# Fitting a helical minibinder to the GIY-YIG domain of DP2720

The target is the GIY-YIG domain of the UPF0213 protein DP2720 from Desulfotalea psychrophila.

Target sequence: PAWFVYIVQCADGTLYTGITTNIARRITEHNSSAKGARYTRSRRPVMLVYRETCRDRSEASKREYAIKQLSPTRKRT

Starting binder sequence: MNVENLSLFQMSEILFSFSDLAEESKDKKKLKSFKSIYESLAKVFSKKSSSLAIILYDAAKHQIRKVSRKIKELSQ

A model of the two together, with the target as the first chain:
């Protein structure tokens, strides 16, 4: 199946980046399930603000890593 | 389309919706239209400094590269 990298914005305005094969299911998990990440469970609701289709899991992981490096110092206003 | 009046969230919705369509399309005319939209979005994102805008700029440039390759492949 296709892999995706995605970004949600949490209720506190912070961003969370992840990868998945099913964005709709994963967003539901973030918002309503014990399967959501610890970070997002305390910052619900979260809303999808970006997604990108990748060929496979390896590409998705590389994109996730690259995206996470784009804000190492700060969020500019 | 004048994307400059849209919020970052609205622009991201356009980006990810069209990224899906571009992946499925084999129509060069449609792909060129998507590319033009991505270029317009990248221009707007490049003028902003928020964390999300920085990420969206990178994402737009990534999509431009992917679509450009696909257009080239379809032209051969």
């Amino acid at each position: 199946p296709a892999w995706f990298v995605y970004i949600v914005q949490c209720a506190d305005g912070t961003l969370y980046t992840g990868i998945t094969t099913n964005i709709a299911r994963r967003i539901t998990e973030h918002n309503s399930s014990a399967k959501g990440a610890r970070y997002t469970r305390s910052r619900r609701p979260v809303m999808l603000v970006y997604r990108e289709t990748c060929r496979d899991r390896s590409e998705a992981s590389k994109r996730e890593y690259a995206i996470k490096q784009l804000s190492p110092t700060r969020k500019r206003t | 389309m004048n994307v400059e009046n849209l919020s970052l969230f609205q622009m991201s919705e356009i980006l990810f919706s069209f990224s899906d369509l571009a992946e499925e399309s084999k129509d060069k005319k449609k792909l060129k239209s998507f590319k033009s939209i991505y270029e317009s979005l990248a221009k707007v994102f490049s003028k902003k400094s928020s964390s999300l805008a920085i990420i969206l700029y990178d994402a737009a440039k990534h999509q431009i590269r992917k679509v450009s390759r696909k257009i080239k492949e379809l032209s051969q």

The site spans the target's strands, including V49 through T53, a helix bearing R63 and I67, and a loop around L70. The 76-residue binder meets it with helices 1 and 3. All structures and outcomes here are computed, not measured, and real binding may differ. Each trial mutates the incumbent, the best design so far.

## The target's strands and binder helix 3

Q: In trial 1, how does S12T+I55A affect affinity? Binder S12, in helix 1, hydrogen-bonds to the backbone of target V49, while I55, in helix 3, rests against target I7 and I67.

A: Predicted affinity falls sharply, and the binder can no longer be placed reliably. Alanine may leave a hydrophobic gap, or threonine may crowd the backbone bond, but the pair does not separate these effects.

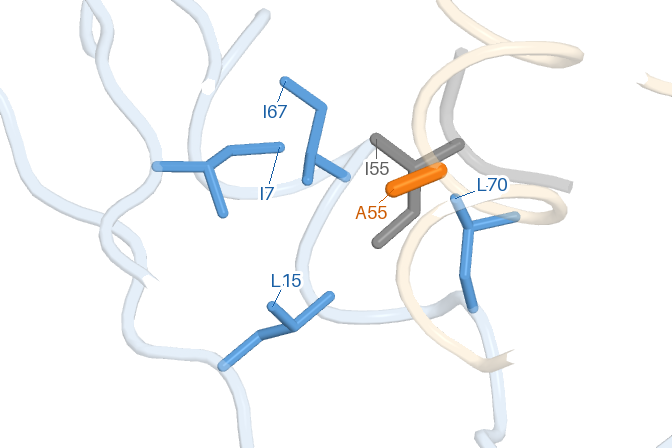
I55A beside target I7, L15, I67 and L70, with the old side chain gray, the new one orange and target residues blue. These views use one predicted model apiece and draw its polar contacts as dashes; the discussion ignores those that don't recur across predictions.

Q: Does S51D weaken or strengthen binding in trial 2? Binder S51, in helix 3, hydrogen-bonds to target S71.

A: Neither; modelled binding is steady. The bond disappears, but D51 and binder I54 now touch target P72, which may compensate. The starting design stays.

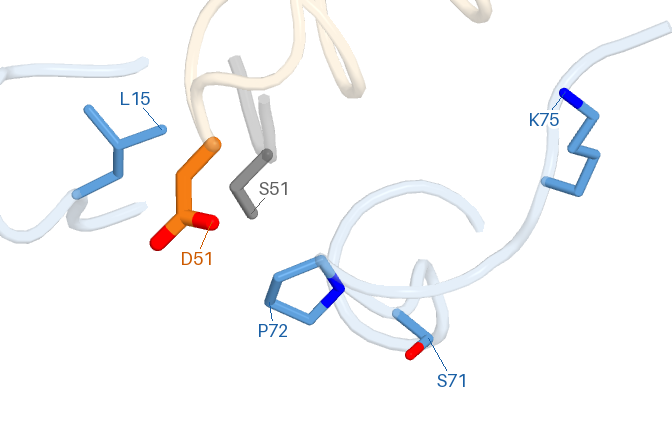
S51D near target L15, S71, P72 and K75.

Q: Does trial 3, F9N+L52N, improve, impair or maintain binding? Binder F9, in helix 1, lies against target M47 and V49, and L52, in helix 3, against target L15.

A: It is predicted to impair binding, and the binder's placement becomes uncertain. Polar asparagines probably suit these greasy surfaces poorly, though neither mutation can be blamed alone.

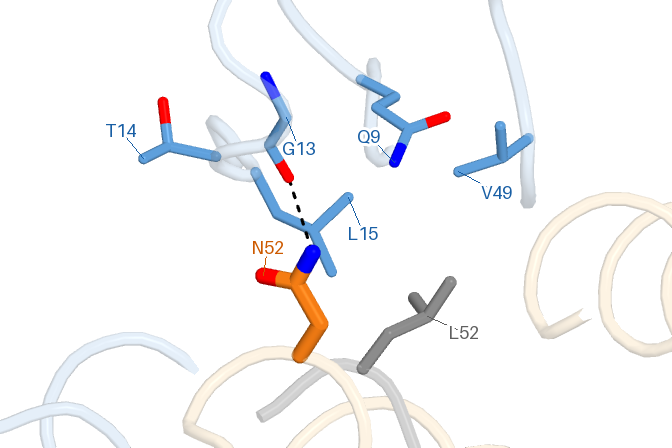
L52N near target Q9, G13, T14, L15 and V49.

Q: Does H62Q, in trial 4, bind better or worse than the incumbent? Binder H62, in helix 3, hydrogen-bonds to target E52 and leans on both E52 and R63.

A: Neither; computed binding looks about equal, and the mutation is dropped. Q62 only grazes R63, and binder S12 loses its bond to target V49. The contacts do not explain why these losses cost so little.

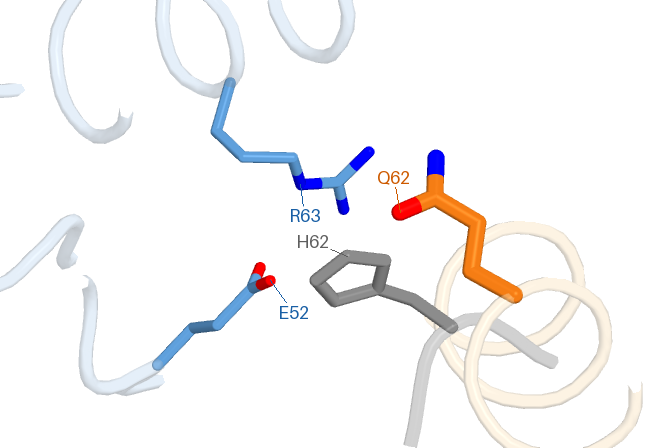
H62Q beside target E52 and R63.

## Around target T53 and Y50

Q: Say trial 5 puts E23R into helix 1, where the binder's glutamate just brushes target T53. Gain, loss or no real change?

A: A large predicted gain, making this the incumbent. R23 settles against T53, and contacts shift along the helix: binder F9 reaches target L48, S12 meets target Y50, and E13 replaces D20 as the salt-bridge partner of target R51. The long arginine may help seat the whole helix along the strand.

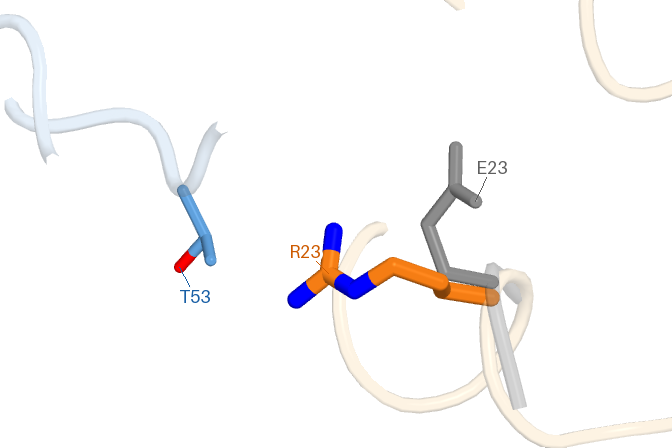
E23R beside target T53, with the earlier binder overlaid on the mutant's pose.

Q: What does R23Q do to affinity in trial 6? It replaces the binder arginine lying against target T53.

A: Expected affinity drops steeply, so R23 stays. Q23 makes no lasting contact with the target. Since neutral glutamine also falls short, arginine probably offers more than the removal of glutamate's negative charge, perhaps through its reach or its positive charge.

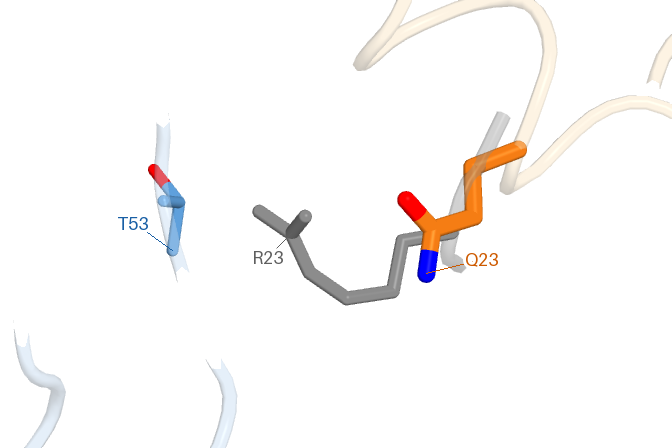
R23Q beside target T53.

Q: Does D20E+A59L weaken or strengthen binding in trial 7? Binder D20, in helix 1, now hydrogen-bonds to target T53, and A59, in helix 3, touches target Y50.

A: It strengthens predicted binding, and both mutations join the incumbent. E20 keeps the T53 bond, while L59 spans target Y50 and I67. Binder I55 gives up target I7 and I67, and D58 loses its salt bridge to target R63. Leucine plausibly fills hydrophobic space that alanine leaves open, but neither mutation is tested alone.

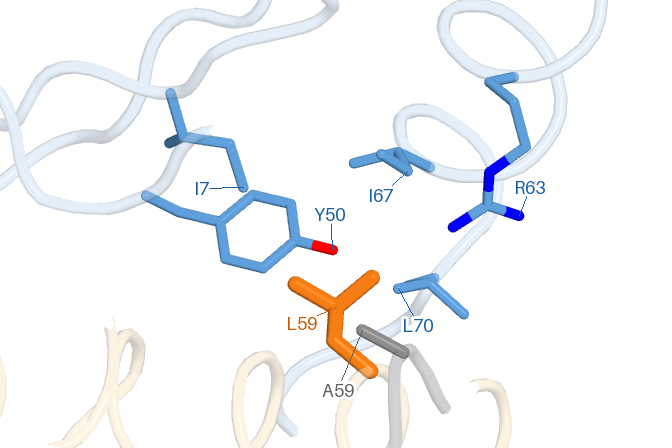
A59L among target I7, Y50, R63, I67 and L70.

## The patch at target R51 and the binder's C-terminal end

Q: Is trial 8, E13M+F16M, likely to improve, impair or maintain binding? In binder helix 1, E13 forms the salt bridge with target R51, and F16 lies across R51 and E52.

A: The prediction is badly impaired binding. M13 has no stable partner on the target, and M16 touches Y50 and R51. Binder F9 slides from target L48 to M47, binder L15 replaces S12 and L56 against Y50, and R23 touches target T53. Losing the charge, the ring or both could be responsible.

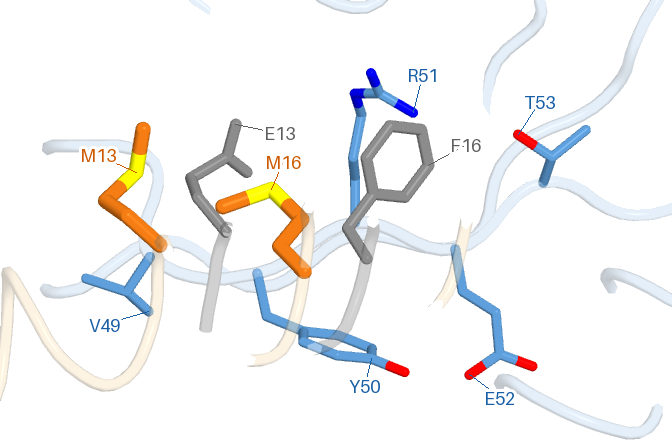
E13M+F16M along target V49 through T53.

Q: In trial 9, does F16L bind better or worse than the incumbent? It swaps the binder's ring over target R51 and E52 for a branched side chain.

A: Much worse, as modelled. L16 touches target L48 through R51, and binder E20 gains a salt bridge to R51. However, binder F9 again trades L48 for M47, and S12 loses its backbone bond and Y50 contact, merely resting against V49. A flat ring may position the helix in a way leucine cannot.

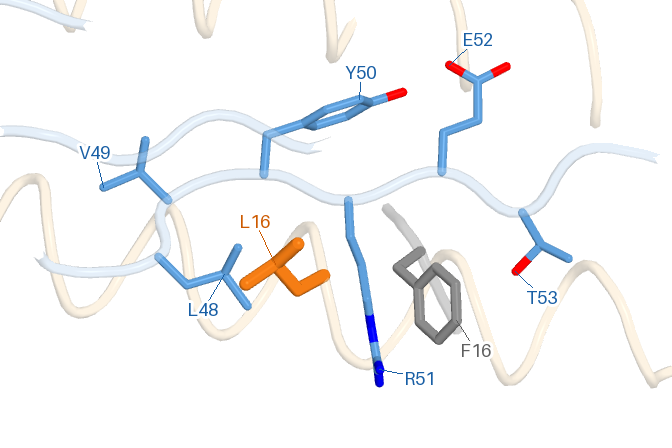
F16L along target L48 through T53.

Q: Suppose trial 10 introduces E13G, removing the binder side chain paired with target R51. Gain, loss or no real change?

A: A large computed loss. G13 does not engage the target, and renewed contact between binder R23 and target T53 does not make up for it. The salt bridge probably matters, although glycine may also loosen the helix.

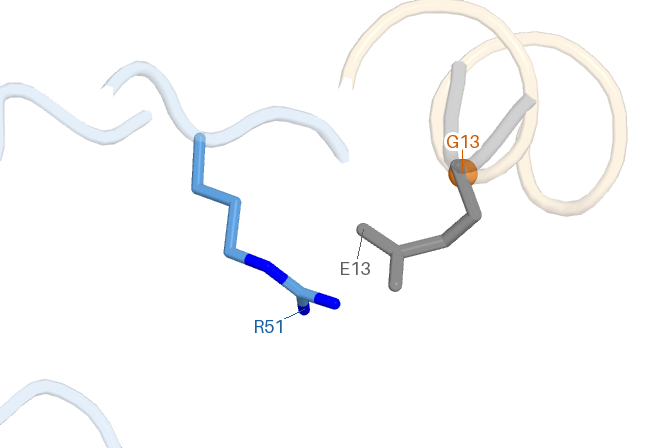
E13G beside target R51.

Q: How does E73K affect affinity in trial 11? Binder E73 sits late in helix 3, without a regular partner on the target.

A: There is no discernible effect on predicted affinity, and the incumbent stands. K73 also stays clear of the target, probably explaining why the charge reversal is tolerated.

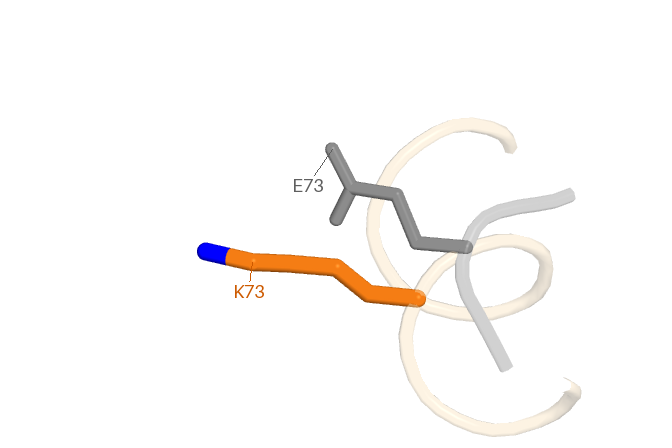
E73K, with no target residue near enough to show.

Q: Does F16M alone weaken or strengthen binding in trial 12? The incumbent's F16 covers target R51 and E52.

A: It greatly weakens modelled binding. M16 touches target L48 through R51, binder F9 moves from L48 to M47, and binder L15 replaces S12 at Y50. The R51 salt bridge passes from binder E13 to E20. With leucine and methionine both faring poorly, hydrophobicity alone seems insufficient here.

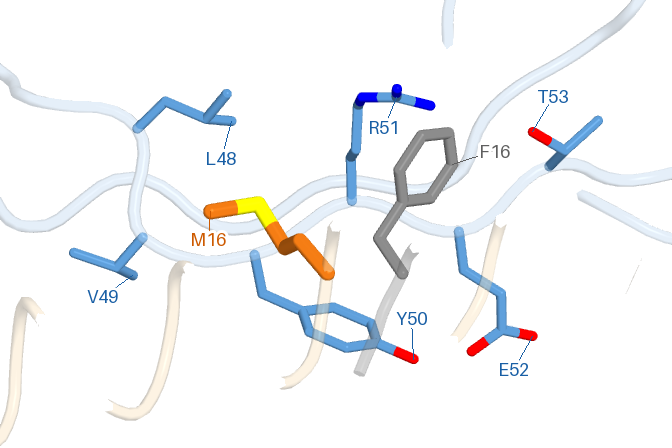
F16M along target L48 through T53.

## The binder's other surfaces and the target's loop

Q: Should I14M+D27S improve, impair or maintain binding in trial 13? Neither binder I14, in helix 1, nor D27, in a loop, consistently touches the target.

A: It is expected to maintain binding, and is not carried forward. Both new residues remain outside the interface. Binder S12 loses contact with target Y50 at no evident cost.

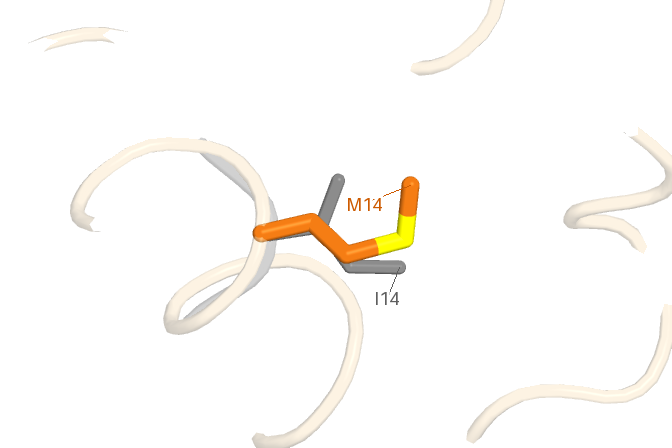
I14M, with no target residue within drawing range.

Q: Does trial 14, E39Q, leave binding better or worse? Binder E39 lies in helix 2, off the interface.

A: Neither; the predictions are about level, so E39 stays. Q39 finds no target partner either, suggesting that this charge contributes little.

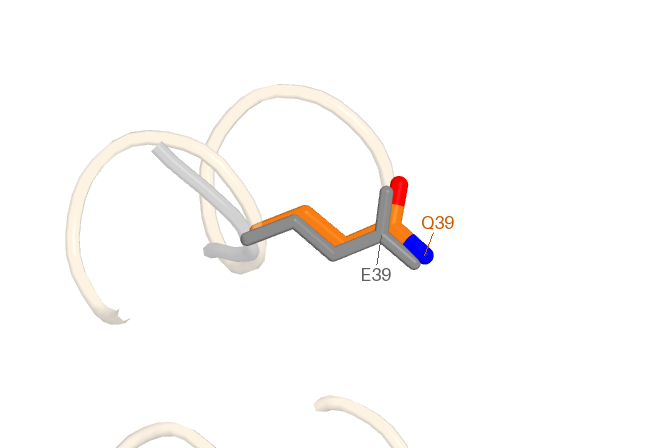
E39Q, with no target residue close enough to appear.

Q: Say trial 15 adds S36N+K48R, at binder positions in helix 2 and a loop that have no persistent hold on the target. Gain, loss or no real change?

A: No real change is predicted, and neither mutation is kept. Both preserve polar character and form no lasting contact, which likely accounts for the result.

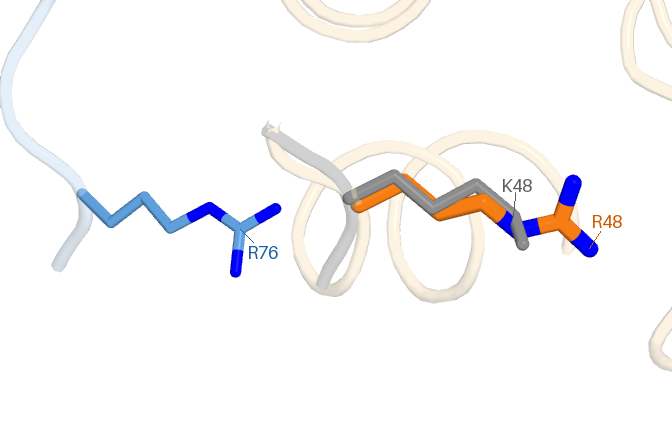
K48R near target R76.

Q: What does D58E do to affinity in trial 16? Binder D58, in helix 3, rests against target L70.

A: Computed affinity is essentially unchanged, so D58 stays. E58 keeps the same charge and the L70 contact, and its extra length apparently adds nothing.

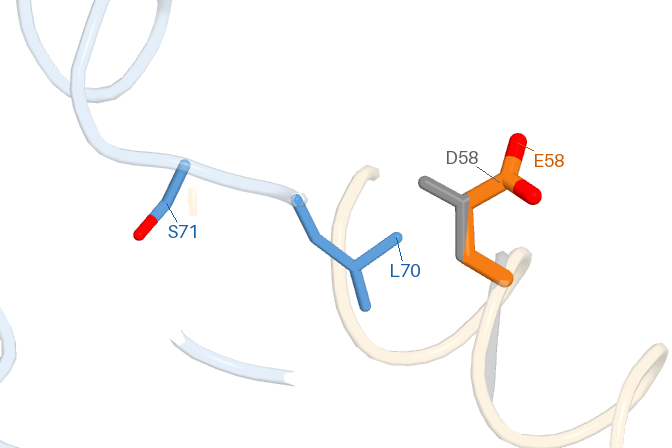
D58E beside target L70 and S71.

## The whole interface

The best design comes from trial 7 and carries D20E+E23R+A59L. It is predicted to bind far better than the start, with a confidently modelled interface.

Final sequence: MNVENLSLFQMSEILFSFSELARESKDKKKLKSFKSIYESLAKVFSKKSSSLAIILYDLAKHQIRKVSRKIKELSQ

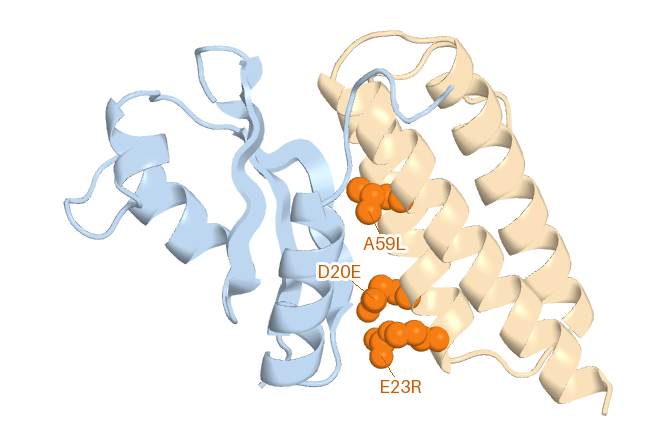
The final complex, with the target pale blue, the binder pale orange and the side chains of D20E+E23R+A59L as orange spheres.

Along binder helix 1, the predictions favor an acidic residue at 13 to pair with target R51, and phenylalanine at 16 to cover R51 and E52. Around them, binder F9 meets target L48 and V49, S12 bonds to the V49 backbone, and E20 bonds to T53. Arginine is strongly favored at 23, although its T53 contact does not persist in the final model, so direct contact may not be the whole explanation.

Along helix 3, the favored design keeps hydrophobic side chains at 52, 54, 55, 56 and 59, facing target V49, Y50, I67, L70 and P72. The evidence for particular residues here is less direct, because 52, 55 and 59 change only in paired mutations. Binder positions 51, 58 and 62 tolerate the polar swaps tried, and the changes outside the interface make little difference.

The predictions argue against leucine or methionine at 16, glycine at 13, glutamate or glutamine at 23, and the pairs S12T+I55A and F9N+L52N. As position 16 suggests, a side chain's fit can matter more than how many target residues it touches.